The problem here is a patchwork surface. The target is the bacterial enamine deaminase RidA, a member of a family that clears reactive enamine and imine intermediates. The chosen site combines an exposed lysine, a proline-bearing loop, a few greasy side chains and glycine-rich stretches that offer mostly bare backbone. A binder must therefore satisfy a positive charge, cover small hydrophobic patches and hydrogen-bond to backbone, all at once. The binder is a nanobody, a single antibody domain that makes contact mainly through its three CDR loops. Every structure and every outcome below is computed, not measured, and any of them may be mistaken.

Target sequence: MKAIYLPDQPRPKGHYAPAMVHNNTVYVSGQLPVDKQGAIQLGTLEEQTELCLRNMEAVLKASGSDLQHVLKTTIYISDITYWPSVNEVYARIMGDHRPARAIVPAGPLHYGCLVEIECIAALSGN

Starting nanobody: QVQLQESGGGLVQAGGSLRLSCAVSGITVSKAVMYWYRQAPGKQRELVAIILRDGSTYYADSAKGRFTISRDNTKNTVYLQMDNLKPEDTAVYYCNALTISGDYWGQGTQVTVSS

Folding the sequences together gives this model.
Amino acid sequence: MKAIYLPDQPRPKGHYAPAMVHNNTVYVSGQLPVDKQGAIQLGTLEEQTELCLRNMEAVLKASGSDLQHVLKTTIYISDITYWPSVNEVYARIMGDHRPARAIVPAGPLHYGCLVEIECIAALSGN
Amino acid sequence: QVQLQESGGGLVQAGGSLRLSCAVSGITVSKAVMYWYRQAPGKQRELVAIILRDGSTYYADSAKGRFTISRDNTKNTVYLQMDNLKPEDTAVYYCNALTISGDYWGQGTQVTVSS
């Protein structure tokens, strides 16, 4: 069992690791739309969704995985009306890869974020 | 049998340099995520540097600008060049490889930086 941190980012202040690896499986904590300095970026819904996915991708790569090895994605949105736009950005970034997925209206998210994304992935052999 | 063997540690004065090597057998370093960790006495092991399979690198803030991770795929070896060393860099340094076959650790090499 291995906790994965990105060394160029602050360690999380909460009681969690960015990812855990066990049995060739990566469990990625919920990603908020933060920049490299850890500052929340409250841009458009589309910008927040893309940044969450890029943050998730960085954690996956540091864990020996990538977006093409995602098994399950869970997307939390603060309002159900965001579903079509979030789906559209997600589909563009994931491309032909279609993991199991849920998009869940969760009510207000931390720091006023509109979207938060977590995933489970397999380690890549490549 | 997978083996990671660190070398290149030792005693150095502050401001000096060391190059750590991690010779790897049983797996291919370009197909693994390769890490350098360190552990000072009484402290938790901390991540210092990562080199991804695509060659991208990441560094802890304490190492950025002073340390460089690299690999030589023909020798199947990973390096940590450590420049401008400080007493707080004193630790055992560990090479680590994460692959689909396992999470492999070297035995560590001691780095001691005297003031």

Numbering runs sequentially along each chain as shown, not by an antibody scheme. In the starting model, the binder's Y35, N96, L98 and D103 gather around the target's K2. Its L47, I50 and Y58 cover the target's P7, R53 reaches the backbone of G64 and N126, and I100 sits against N24, L123 and G125.

## Step 1: Y35I

The replacement is Y35I, in CDR1. With Y35I in place, the binder appears to underperform the working design by a wide margin, so the original tyrosine stays. Y35 packs on the target's K2, and its side chain hydrogen-bonds to the backbone of A62. The isoleucine version gives no reliable pose, so its contacts cannot be read. A likely factor is that isoleucine is greasy and has no group able to make that hydrogen bond.

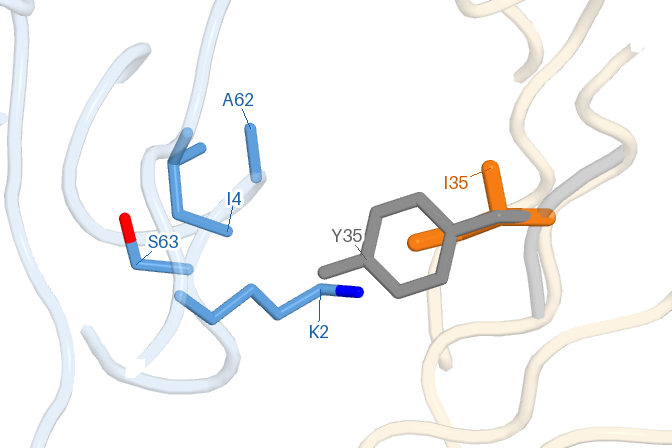
Y35I modelled onto the earlier design's pose, with the old side chain gray, the new one orange, and the target's K2, I4, A62 and S63 blue. These views use one predicted model apiece and draw its polar contacts as dashes; the description keeps to bonds found in a majority of the models.

## Step 2: Y59G

The replacement is Y59G, at the end of CDR2. Taken on its own, Y59G appears to favor binding, and it is carried forward. Y59 pairs backbone to backbone with the target's D8. G59 loses that bond and only grazes P7 and D8, but the binder's D61 now pairs with the backbone of P7 and packs on D8. Perhaps removing a bulky side chain leaves room for this exchange.

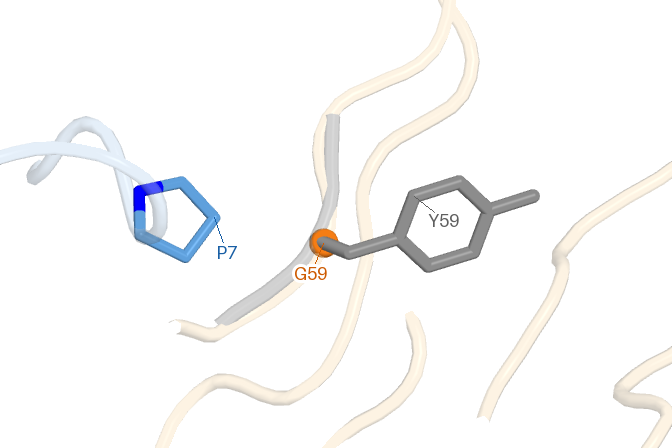
Y59G beside the target's P7.

## Step 3: I50M and N96I

Two replacements arrive together: I50M in CDR2 and N96I in CDR3. With both, the binder is predicted to hold the target far less firmly, and neither is kept. In the working design, I50 packs on the target's P7 and N96 hydrogen-bonds to K2. The double variant yields no dependable pose, so no new contacts can be described. N96I does swap a polar side chain for one that cannot hydrogen-bond, which may hurt beside a lysine, but the two effects cannot be separated.

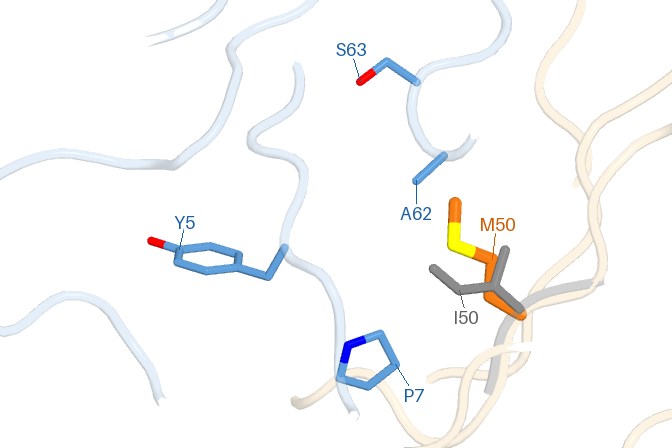
I50M modelled onto the earlier design's pose, near the target's Y5, P7, A62 and S63.

## Step 4: L98Y and I100T

Both replacements, L98Y and I100T, fall in CDR3. This form of the binder is predicted to grip the target far less tightly, and the working design is unchanged. Y98 still packs on the target's K2 and V21 and adds L123. T100 keeps its backbone hydrogen bond to N24 and its packing there, but trades G125 for L123. These contacts do not explain so large a loss. One possibility is that the larger, more polar tyrosine suits the spot poorly, though I100T may be equally to blame.

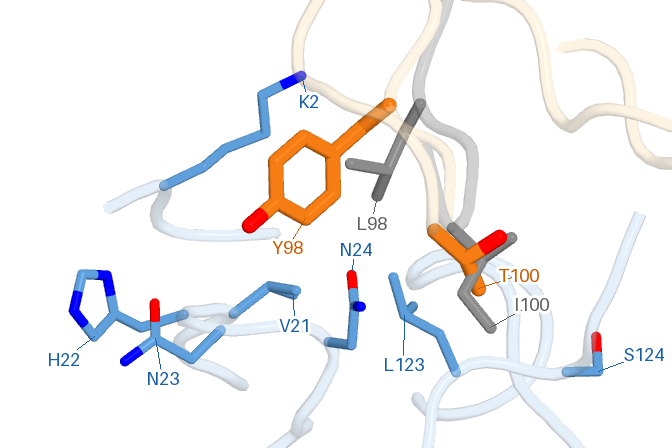
L98Y and I100T near the target's K2, V21, H22, N23, N24, L123 and S124.

## Step 5: D103I

The replacement is D103I, late in CDR3. D103I on the target: a probable wash, so the aspartate is retained. D103 forms a salt bridge with the target's K2. I103 gives up that charge pairing and packs on K2 instead, while R53 and L47 gain contacts with S124 and Y5, and L98 loses its packing on K2. The likely reading is that greasy contact with the lysine's carbon chain roughly pays for the lost charge attraction.

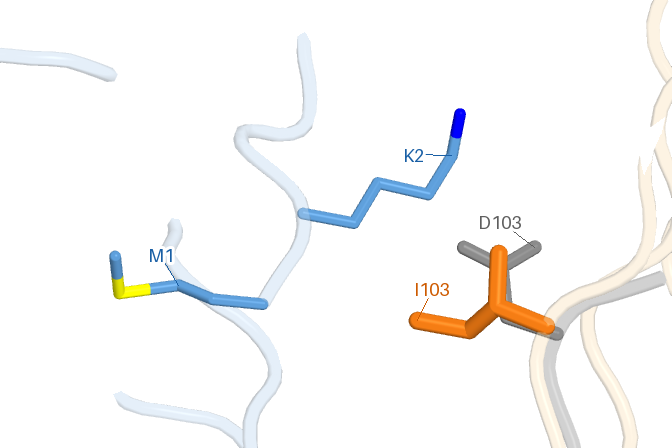
D103I beside the target's M1 and K2.

## Step 6: Y35Q

The replacement is Y35Q, back in CDR1. Y35Q, compared with the working design, is predicted to reduce affinity for the target, and it is dropped. Glutamine can hydrogen-bond, yet Q35 loses the bond to the backbone of the target's A62 and only brushes K2. Elsewhere, R53 moves its contacts from G64 to S124, I50 picks up A62, and L98 lets go of V21. Glutamine probably falls short because it lacks tyrosine's broad aromatic surface.

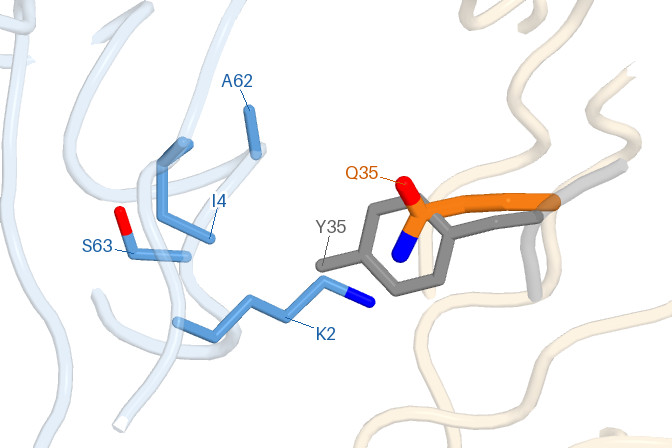
Y35Q near the target's K2, I4, A62 and S63.

## Step 7: R53Y and T99S

The replacements are R53Y in CDR2 and T99S in CDR3. With both in place, the binder appears to outbind the working design, and both are carried forward. The side chain of R53 hydrogen-bonds to the backbone of the target's G64 and also to S124. Y53 keeps the G64 bond, gives up S124, and packs on G64, G125 and N126. The binder's S30 also gains a backbone hydrogen bond to N126. Position 99 grazes N24 and L123 before and after. The tyrosine's flat ring may suit this glycine-rich surface, although the pair was not tested apart.

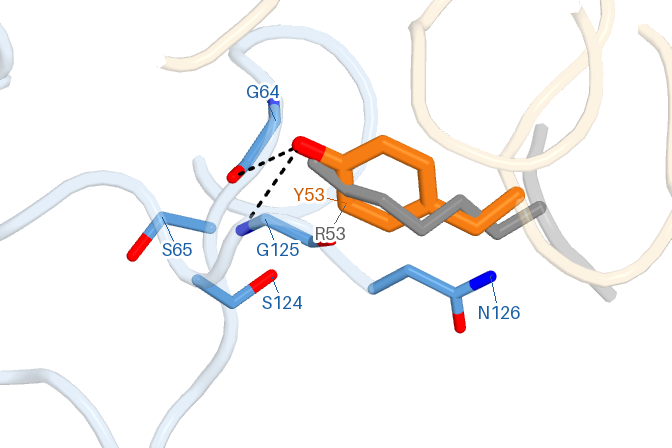
R53Y near the target's G64, S65, S124, G125 and N126.

## Step 8: Y35M

The replacement is Y35M. Taken on its own, Y35M appears to disfavor binding strongly, and Y35 remains. M35 still packs on the target's K2, but the hydrogen bond to the backbone of A62 is gone, and so is S30's bond to N126. Methionine supplies greasy contact without a polar group to replace the tyrosine's hydroxyl, which probably accounts for part of the loss.

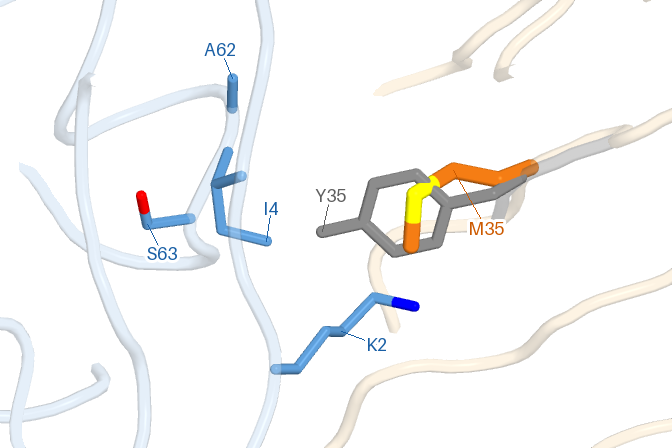
Y35M near the target's K2, I4, A62 and S63.

## Step 9: Y35W and G59R

The replacements are Y35W in CDR1 and G59R in CDR2. With both, the binder is predicted to hold the target far less firmly, and neither is adopted. W35 packs on the target's K2 and I4, but the bond to the backbone of A62 disappears. R59 touches P7 and D8 as lightly as glycine did, while D61 loses its contacts with those two residues and S30 its bond to N126. Tryptophan is aromatic but larger than tyrosine, so it may not fit the same space; G59R could share the blame.

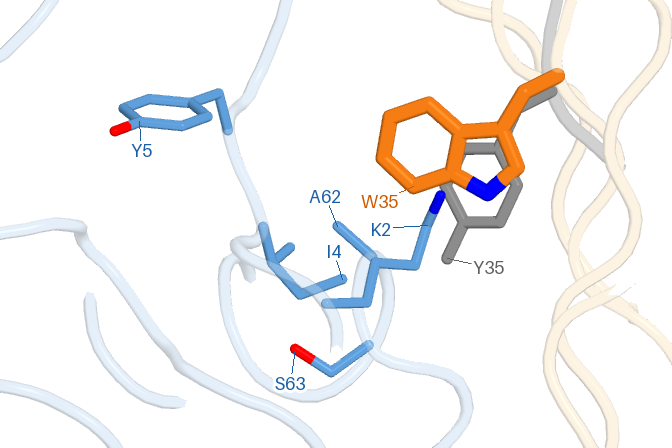
Y35W near the target's K2, I4, Y5, A62 and S63.

## Step 10: Y53G and G59L

Both replacements, Y53G and G59L, are in CDR2. This form of the binder is predicted to grip the target far less tightly, so the working design stands. Y53 hydrogen-bonds to the backbone of the target's G64 and packs on G64, G125 and N126; G53 makes no lasting contact. L59 still only skims P7 and D8, and D61's packing on D8 is lost, as is S30's bond to N126. Glycine has no side chain to do Y53's work, a plausible cause, though G59L is not cleared.

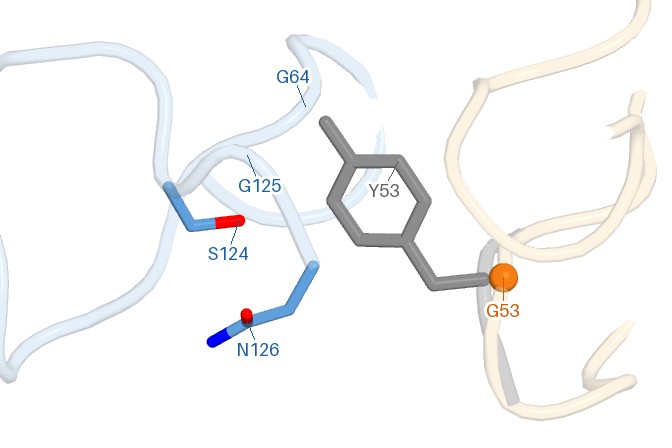
Y53G near the target's G64, S124, G125 and N126.

## Step 11: G59P and I100A

The replacements are G59P in CDR2 and I100A in CDR3. Together on the target: a probable impairment, and a large one, so both are set aside. P59 grazes the target's P7 and D8 just as G59 did, and A100 keeps its backbone hydrogen bond to N24. The listed losses are S30's bond to N126 and Y53's packing on G125. Alanine's smaller greasy surface may matter, but the contacts alone leave much of the drop unexplained.

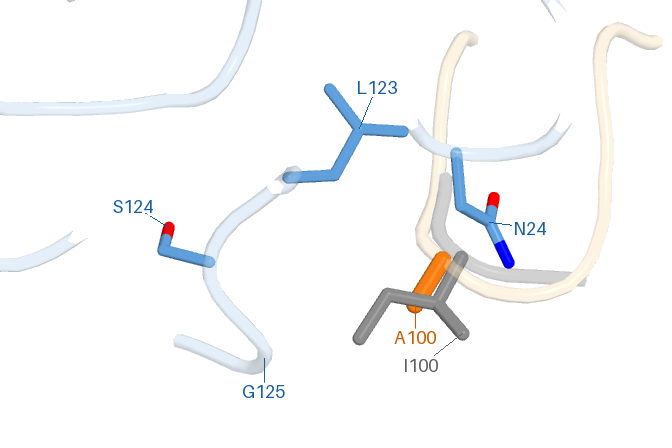
I100A near the target's N24, L123, S124 and G125.

## Step 12: Y58L and L98S

The replacements are Y58L in CDR2 and L98S in CDR3. The pair, compared with the working design, is predicted to reduce affinity for the target sharply, and it is not kept. Y58 packs on the target's L6, P7 and D8, and L98 on K2 and V21. Here the binder settles in a different pose: L58 lies against V21 and L123, while S98 merely grazes K61. Serine is small and polar, so losing L98's greasy contact may help unseat the binder, but the shift prevents a residue-by-residue comparison.

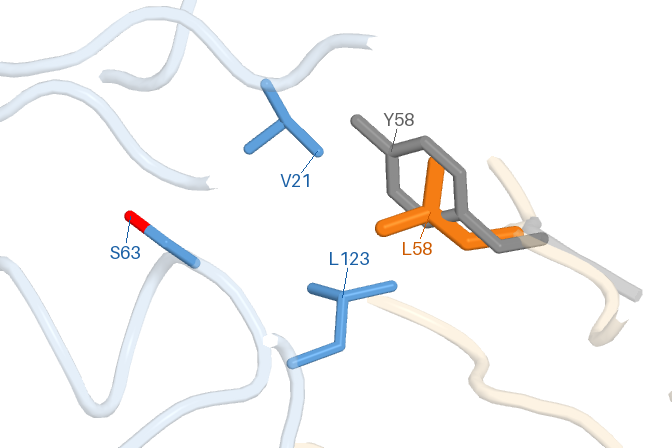
Y58L near the target's V21, S63 and L123, with the old binder laid onto the new pose.

## Step 13: Y53K and Y58I

The replacements are Y53K and Y58I, both in CDR2. With them in place, the binder appears to outbind the working design, and both are carried forward. K53's side chain hydrogen-bonds to the backbone of the target's G64 and S124, though it packs only on G64. I58 keeps P7 and D8 but releases L6, and L98 gains packing on S63 and L123. A long, polar-tipped lysine is well suited to exposed backbone, which may help; how much I58 contributes is unknown.

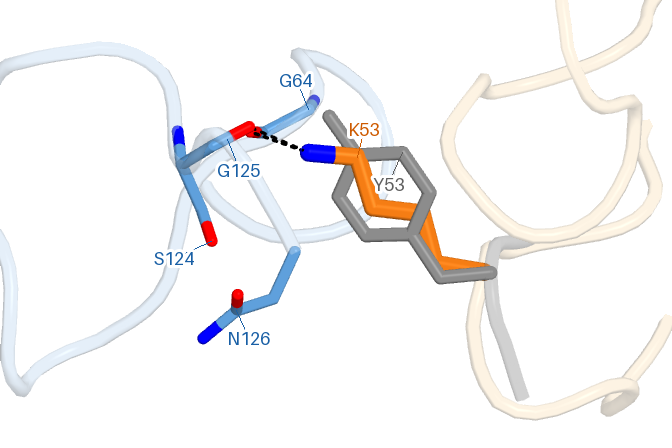
Y53K near the target's G64, S124, G125 and N126.

## Step 14: S30M and Y35I

Both replacements, S30M and Y35I, are in CDR1. Taken together, they appear to disfavor binding, and neither is kept. M30 makes no stable contact, where S30 grazed the target's N126. I35 loses the bond to the backbone of A62 and hardly meets K2. Y37 gains a hydrogen bond to K2, but D61 loses D8 and L98 loses V21. The missing hydrogen-bonding group at position 35 is again a likely factor, with S30M's share unresolved.

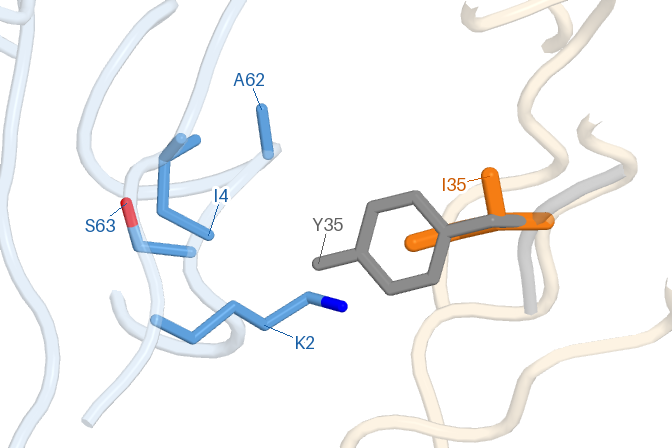
Y35I near the target's K2, I4, A62 and S63.

## Step 15: K53Q and L98A

The replacements are K53Q in CDR2 and L98A in CDR3. With both, the binder is predicted to hold the target far less firmly, and the working design is unchanged. K53 bonds to the backbone of the target's G64 and S124, while L98 packs on K2, V21, S63 and L123. No trustworthy pose emerges for the variant, so the fate of these contacts is unknown. Alanine offers much less greasy surface than leucine, a probable handicap, but K53Q may contribute.

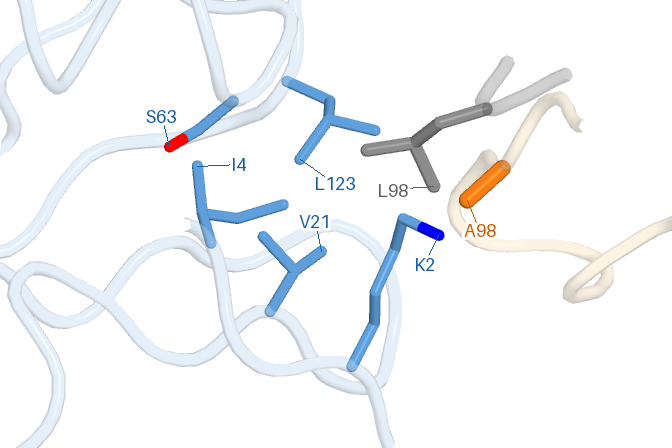
L98A modelled onto the earlier design's pose, near the target's K2, I4, V21, S63 and L123.

## Step 16: V33A

The replacement is V33A, in CDR1. The V33A form of the binder is predicted to grip the target far less tightly, so valine stays. V33 lightly touches the target's K61, A62 and G64; A33 reaches only G64. Y37 gains a hydrogen bond to K2, while L98 loses S63 and D103 its packing on K2. Alanine's smaller size probably weakens the fit, yet these modest changes do not fully explain so large a drop.

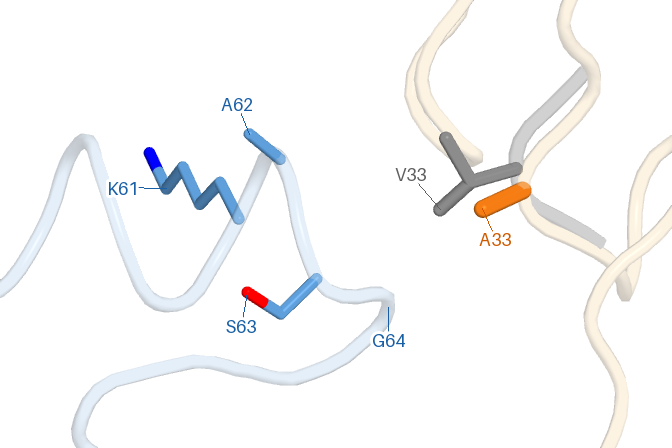
V33A near the target's K61, A62, S63 and G64.

## Step 17: K53P

The replacement is K53P. K53P on the target: a probable impairment, so K53 is retained. P53 makes no lasting contact, losing the bonds to the backbone of the target's G64 and S124. L98 also loses S63, and a new hydrogen bond from Y37 to K2 does not make up the difference. Proline's side chain cannot hydrogen-bond, which plausibly explains the loss.

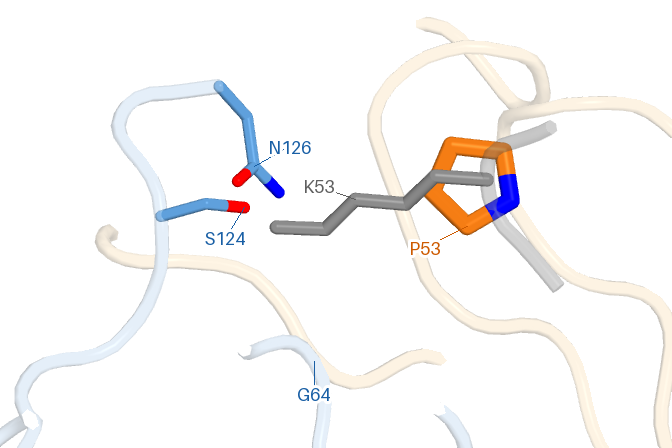
K53P near the target's G64, S124 and N126.

## The final design

The best design overall is the one formed at step 13. It differs from the start by R53K, Y58I, Y59G and T99S, and is predicted to bind far better than the starting nanobody.

Final design: QVQLQESGGGLVQAGGSLRLSCAVSGITVSKAVMYWYRQAPGKQRELVAIILKDGSTIGADSAKGRFTISRDNTKNTVYLQMDNLKPEDTAVYYCNALSISGDYWGQGTQVTVSS

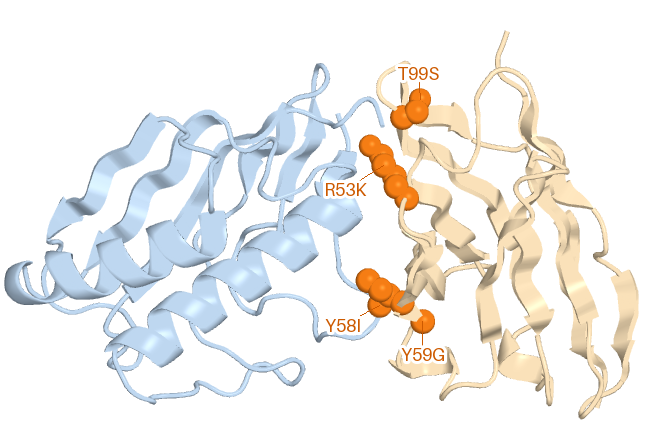
The whole final complex, with the target pale blue, the binder pale orange, and side chains that differ from the start shown as orange spheres.

## What this target wants from a binder

The predictions favor a tyrosine at position 35, where it both packs on the target's K2 and hydrogen-bonds to the backbone of A62. Isoleucine, glutamine and methionine each lose ground there on their own, and tryptophan fails in company. Nearby, V33 should keep its size. An acid at 103 suits K2 but seems replaceable by isoleucine.

Position 53 favors a side chain that reaches the backbone of G64, and lysine, which also reaches S124, is in the best design. Proline is predicted to hurt by itself; glycine and glutamine appear only in failing pairs. At 59, glycine is favored over tyrosine, while arginine, leucine and proline all occur in poor combinations. Isoleucine at 58 belongs to a successful pair, so its own value remains open.

In CDR3, leucine at 98 and isoleucine at 100 look worth keeping as greasy contacts. Every change tried at either one coincides with a large predicted loss, though none was tested alone. The same caution covers I50 and N96, which were changed only together. Overall, the predictions favor matching K2 with aromatic and polar partners, meeting the bare backbone with a long hydrogen-bonding side chain, and avoiding cuts to the greasy core.